# A nanobody against an adenine-specific DNA methyltransferase

The surface our nanobody covers has an exposed strand, a polar loop following it, and hydrophobic side chains on the neighbouring helices. It belongs to a site-specific, adenine-specific DNA methyltransferase from Mycoplasmatota.

Here is the target: MINLISIKNPNLILEPSSGTGNFYFELIKKYDKNNVKAIEIDKKIAHKNAIIDSYFNTAFKADVIIGNTPYVSFKDIQNKPQSNLLFHKPNLYMFFFEKAIHDLNENGELIFIVPNSILTNTSNKKINEEIYNNF

And here is the starting nanobody: EVQLVESGGGLVQPGGSLRLSCAASGFTFSRASMAWFRQAPGKEREFVAESNPFGVLIYGASVVGRFTMSRDDSKNTVYLQMNSLRAEDTAVYYCAAIRLDSSSDEFEYWGQGTLVTVSS

This is the structural model for those sequences.
Amino acid sequence: MINLISIKNPNLILEPSSGTGNFYFELIKKYDKNNVKAIEIDKKIAHKNAIIDSYFNTAFKADVIIGNTPYVSFKDIQNKPQSNLLFHKPNLYMFFFEKAIHDLNENGELIFIVPNSILTNTSNKKINEEIYNNF
Amino acid sequence: EVQLVESGGGLVQPGGSLRLSCAASGFTFSRASMAWFRQAPGKEREFVAESNPFGVLIYGASVVGRFTMSRDDSKNTVYLQMNSLRAEDTAVYYCAAIRLDSSSDEFEYWGQGTLVTVSS
């Protein structure tokens, strides 16, 4: 799983929605714990080393951003982030992509895991436009 | 004319590996997101992985940790390295592309597919 990361000595690896820590605990086997940050909003499931907060309240810059994204329909998002994407009423994972692109250092790696059904043949246009306009 | 040509499919035992390739032509490869999808008989098409030229990688949950997508811009080719294959990975695998500046919400270009059969 963590073999997806090609950067050898990242200064910061960020997991924006860490859950119970399946990714996090594998990451700290290979990387210095001080260089790995994990965020989880739900304190009921957050592992012991997670920052309990919304990803959208944080201000990290990372060489690697990796993990699962939450899948929440626009209407069900409790605190919608400020974003040009609001006009398009996207799923929560699109806001995660938007923030992660901006939180990524130059030449960084962004690796997200999504449910297989949510990218069948649509939904990526807004992400592609955001990537195109910022790169 | 845009062409996406998949190759590398075949018959493999459970636990085995295969590497799929997709050679692209007829568009600016360095300005496109490339993806792999798969479709098993009688099932809906399922997202596998996506890569863009800027280092963004997206994986479907069913394949993460077992499949690795990569791209080689010098050859206009994407690859899907499939390890620890299971019977449920049996499907036709399709390469797809969408230009970053496309007006479409959907992948614009699709290959013909390559069959992967995982069977003892």

Every structure and binding outcome here is computed, not measured. Numbering runs sequentially along each chain, without an antibody scheme.

The binder's CDR2 lies alongside the target strand, with Leu57 and Tyr59 making backbone hydrogen bonds to the target's Leu110, Phe112 and Val114. The framework continues that pairing to target Asn116, while CDR3 covers the loop and helix from Asn121 to Tyr132. We build each variant on the running best and judge it against that design.

## CDR2 and the target strand

We begin with R31K/F54L, in CDR1 and CDR2, and predicted affinity is essentially unchanged. Neither arginine nor lysine at 31 keeps a steady contact. Phe54 rests on the target's Ile131 and Phe135, and leucine on Tyr132 and Phe135, apparently an even trade. We keep the starting design.

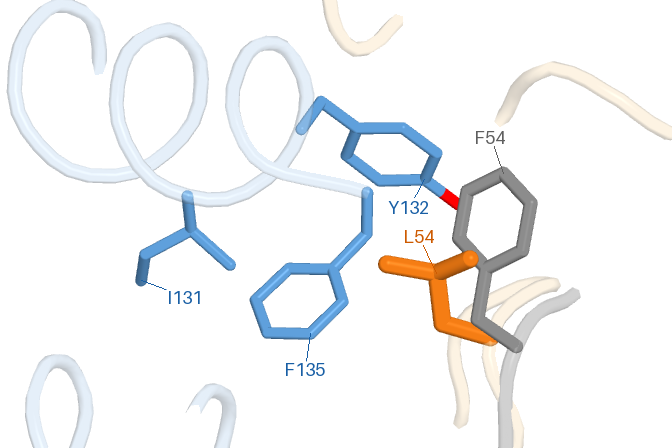
F54L, with the old side chain gray, the new one orange, and target Ile131, Tyr132 and Phe135 blue. Throughout, dashed lines are the polar contacts of just the one model drawn; the text goes by what most predictions agree on, which may be fewer bonds.

L57D/S104G, in CDR2 and CDR3, gives a large predicted loss. Leu57 pairs with the strand and leans on target Ile111, whereas Ser104 only grazes target Lys125. The variant cannot be placed reliably. A charge beside the hydrophobic strand is a plausible cause, though we cannot separate the changes.

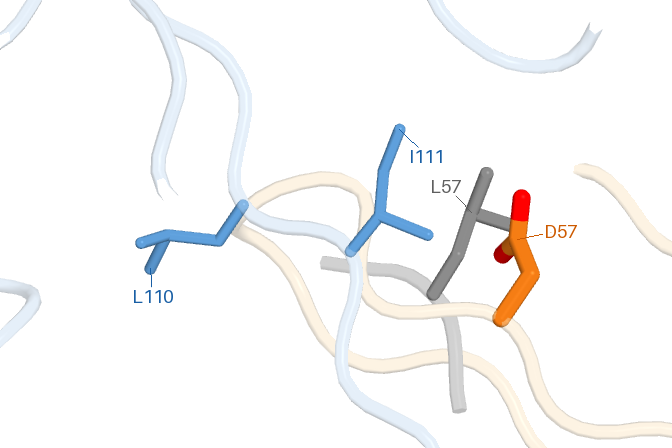
L57D beside target Leu110 and Ile111.

With G55E, in CDR2, predicted affinity decreases. Gly55 lightly touches the target's Glu109 and Leu110. Glutamate might crowd that spot or repel Glu109, but the new binding arrangement is too uncertain to tell.

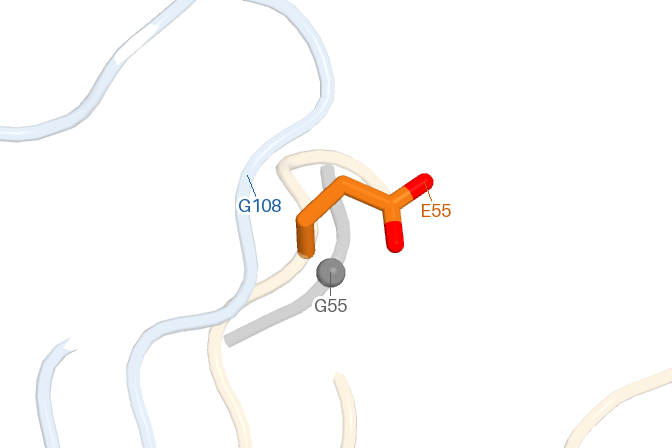
G55E near target Gly108.

Y59D/I98W, in CDR2 and CDR3, is expected to hurt badly. Tyr59 lays its ring against target Leu4 and Ile111, and Ile98 just brushes target Asn128. No dependable complex emerges, so the lost ring, the new charge or the bulky tryptophan could each be responsible.

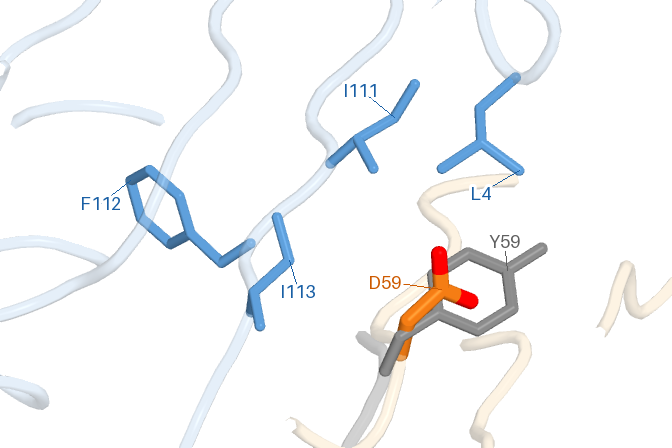
Y59D, laid onto the earlier design's pose, with target Leu4, Ile111, Phe112 and Ile113.

## CDR3 beside the helix

Now take I98R alone: by the model, it is far less likely to bind. The faint contact between Ile98 and target Asn128 hardly explains this, and the variant has no trustworthy pose. Perhaps a long, positive side chain fits poorly near target Lys125.

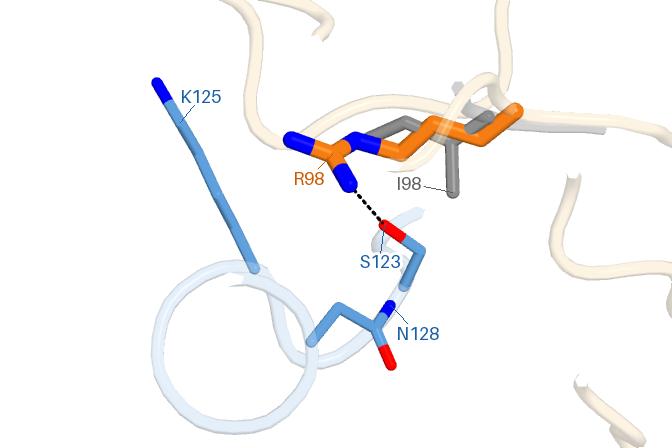
I98R with target Ser123, Lys125 and Asn128.

## Along the paired strands

Back in CDR2, I58F sharply decreases predicted affinity. Ile58 sits against the target's Phe97 and Val114, and with phenylalanine the binder's placement becomes uncertain. Both side chains are hydrophobic, so the trouble is probably size or shape.

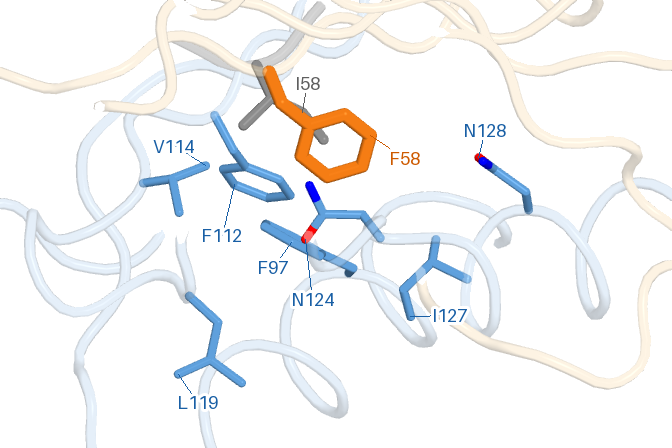
I58F among target residues including Phe97, Phe112, Val114 and Leu119.

R31Q/Y59R brings a large predicted loss, with no clear bound arrangement. Arg31 has no stable contact to give up, so suspicion falls on replacing the ring that covers target Leu4 and Ile111 with a charge. That agrees with the Y59D variant, although neither isolates position 59.

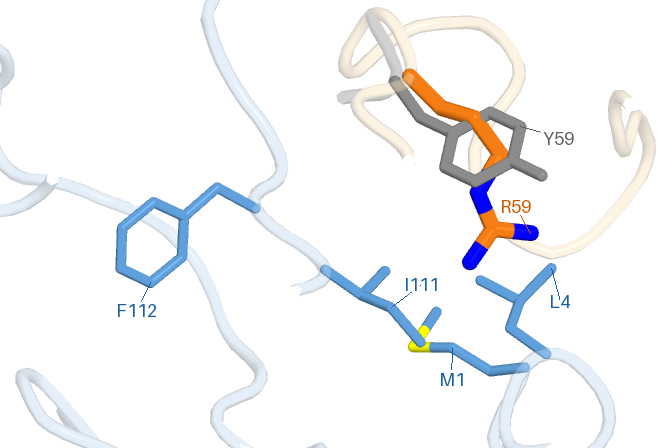
Y59R, superimposed on the earlier design's pose, with target Met1, Leu4, Ile111 and Phe112.

I58L/S103E is expected to hurt. Leu58 gives up the packing on target Phe97 and Val114 and merely skims Phe112. In CDR3, Glu103 lies against target Lys125, where serine makes a backbone hydrogen bond, and framework Thr68 picks up target Leu4. Isoleucine's branching may matter, but the lost bond could contribute too.

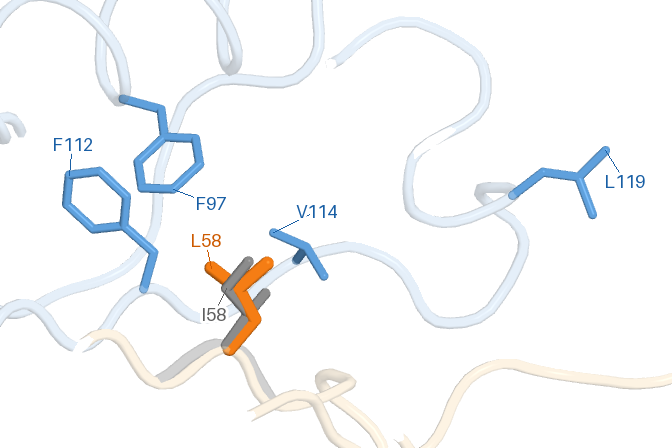
I58L with target Phe97, Phe112, Val114 and Leu119.

With F54L/G55S, predicted affinity increases, and this becomes the running best. Leu54 keeps target Phe135 but lets go of Ile131, and the binder's Asp105 loses target Lys125. Ser55, meanwhile, forms a backbone-to-backbone hydrogen bond with target Leu110, which glycine only brushes. Extended strand pairing is an attractive explanation, though we never see G55S alone.

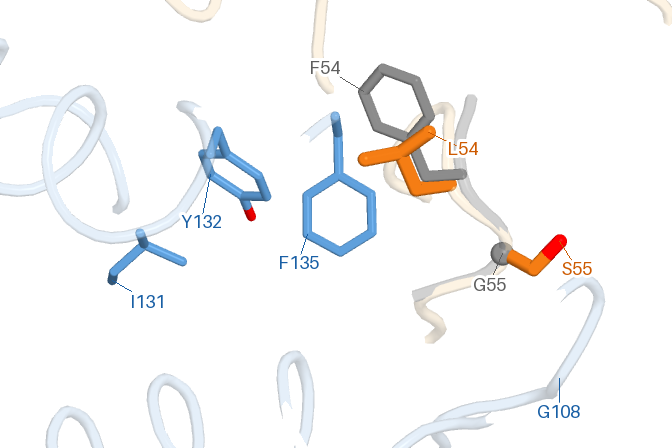
F54L/G55S with target Gly108, Ile131, Tyr132 and Phe135.

On that background, L57M/L100G produces a steep predicted loss. Met57 retains the backbone bonds but not the packing on target Ile111, and Gly100 in CDR3 scarcely reaches target Tyr132, on which leucine rests. The binder shifts, and its Val56 loses target Phe97. Thinning the hydrophobic contact on both strand and helix may unseat it.

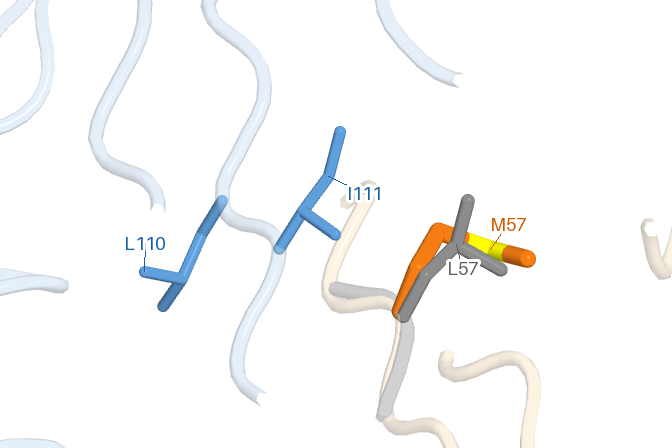
L57M next to target Leu110 and Ile111.

## The loops facing the C-terminal helix

S102Q, in CDR3, leaves predicted affinity about where it is. Serine only grazes target Lys125 and glutamine finds no lasting partner, suggesting a peripheral position. We do not carry it forward.

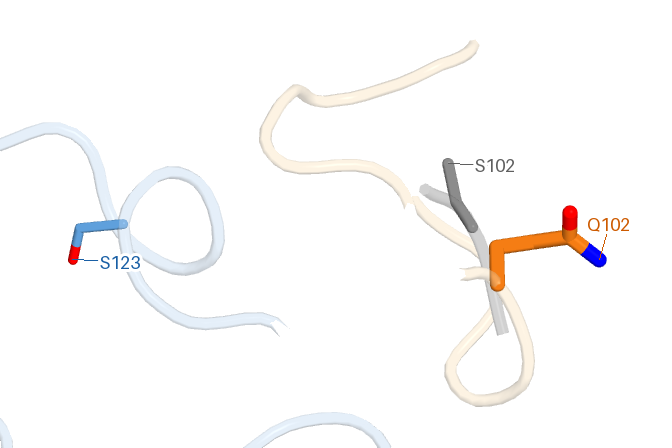
S102Q near target Ser123.

R31K, now on its own, gives a predicted gain and joins the running best. Arg31 is in glancing contact with target Phe135, while lysine lies against Tyr132 and hydrogen-bonds to the backbones of Tyr132 and Phe135. Its positive tip plausibly suits the free carbonyls at the helix end. Elsewhere, binder Glu50 gains hydrogen bonds to target Asn121 and Thr122, and binder Phe47 settles against Asn116. Remember that R31K/F54L makes no clear difference with glycine at 55, so the background appears to matter.

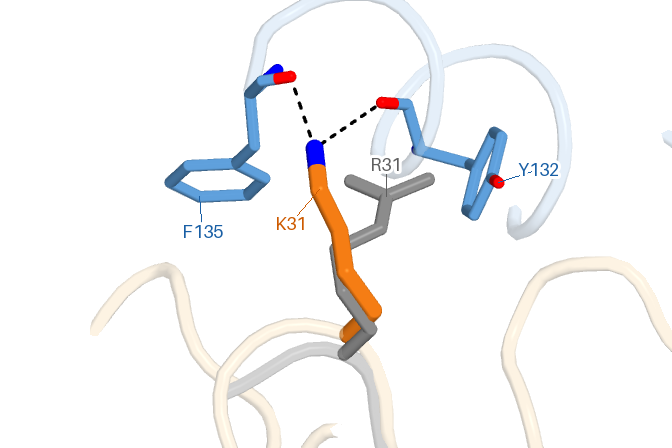
R31K with target Tyr132 and Phe135.

## The strand and its flanking helices

S55L makes the nanobody much less likely to bind, by the model. The backbone bond to target Leu110 survives and leucine adds contact with Gly108, but binder Phe47 loses target Ile118. These contacts do not readily explain so large an effect. Together with G55E, it suggests there is room only for a small residue.

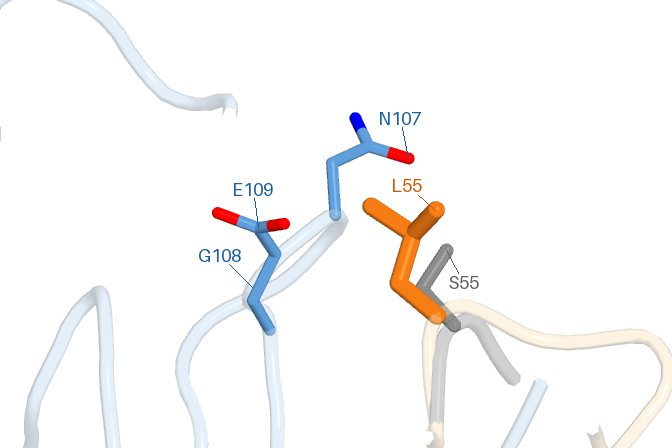
S55L beside target Asn107, Gly108 and Glu109.

For Y59I/L100Y, predicted affinity decreases greatly. Ile59 keeps the strand pairing but trades target Leu4 and Ile111 for Ile113. Leu100, by now nestled against target Asn128, Ile131 and Tyr132, gives way to a tyrosine that meets Glu129 instead. Binder Lys31 and Glu50 lose their respective bonds to target Tyr132 and Asn121, and binder Phe47 leaves Thr122. Either change could be disturbing the fit.

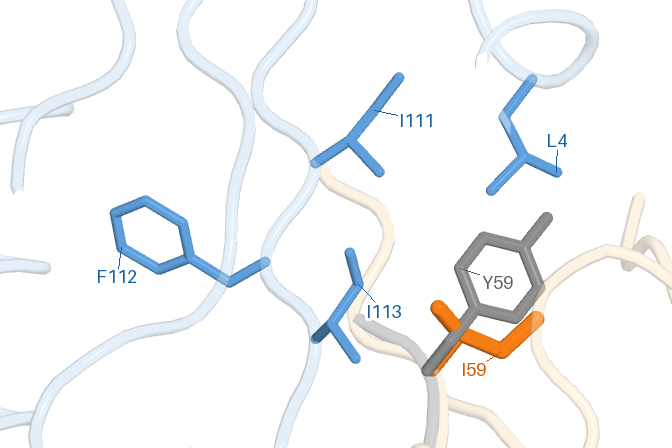
Y59I with target Leu4, Ile111, Phe112 and Ile113.

V56F/D101L, in CDR2 and CDR3, is expected to help, and we keep both changes. Val56 touches target Phe97 and Leu110, and phenylalanine reaches Ile101 and Leu104 as well. The binder's Leu101 keeps aspartate's contact with target Tyr132 and adds Glu129, perhaps also relieving repulsion between acids. In exchange, binder Lys31 and Ser55 lose their bonds to target Tyr132 and Leu110, and binder Leu100 loses Ile131. The broader packing seems to outweigh this, but neither change can take the credit alone.

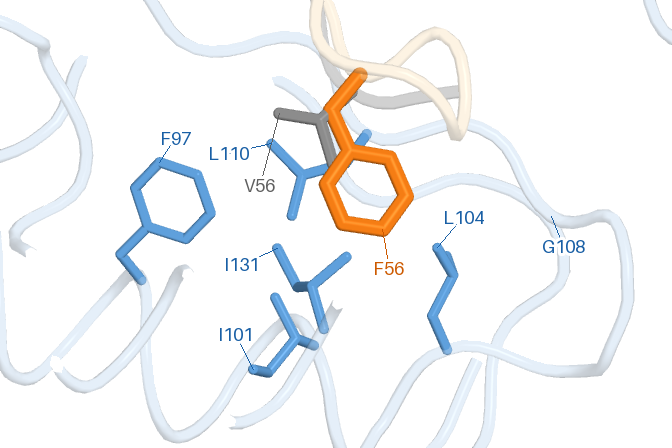
V56F among target Phe97, Ile101, Leu104, Gly108, Leu110 and Ile131.

## The whole interface

The best design overall carries R31K/F54L/G55S/V56F/D101L, a large predicted gain over the start, with a confidently modelled interface.

Its sequence is: EVQLVESGGGLVQPGGSLRLSCAASGFTFSKASMAWFRQAPGKEREFVAESNPLSFLIYGASVVGRFTMSRDDSKNTVYLQMNSLRAEDTAVYYCAAIRLLSSSDEFEYWGQGTLVTVSS

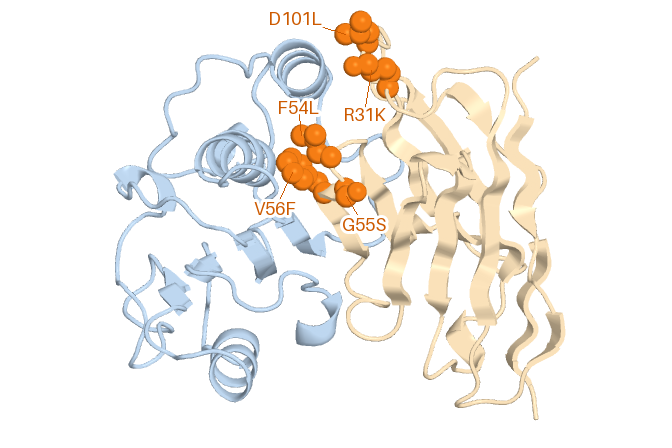
The final complex, with the target pale blue, the binder pale orange, and side chains that differ from the start as orange spheres.

So what does this target want? The predictions favor a binder that pairs with the exposed strand through the backbones of residues 57, 59 and 61, with framework Phe47 and Ser62 holding target Asn116, and Glu50 bonding to the polar loop. Along that pairing they favor particular hydrophobic shapes: leucine at 57, isoleucine at 58 and tyrosine at 59. Position 56 has room for an aromatic ring, while 55 does best small.

Against the C-terminal helix, the favored design offers leucines at 54, 100 and 101, and lysine at 31. The predictions argue against charges at 55, 57 and 59, large side chains at 98, and glycine or tyrosine at 100, although several of those warnings rest on paired changes. And they caution us against treating hydrophobic residues as interchangeable, most directly at position 58.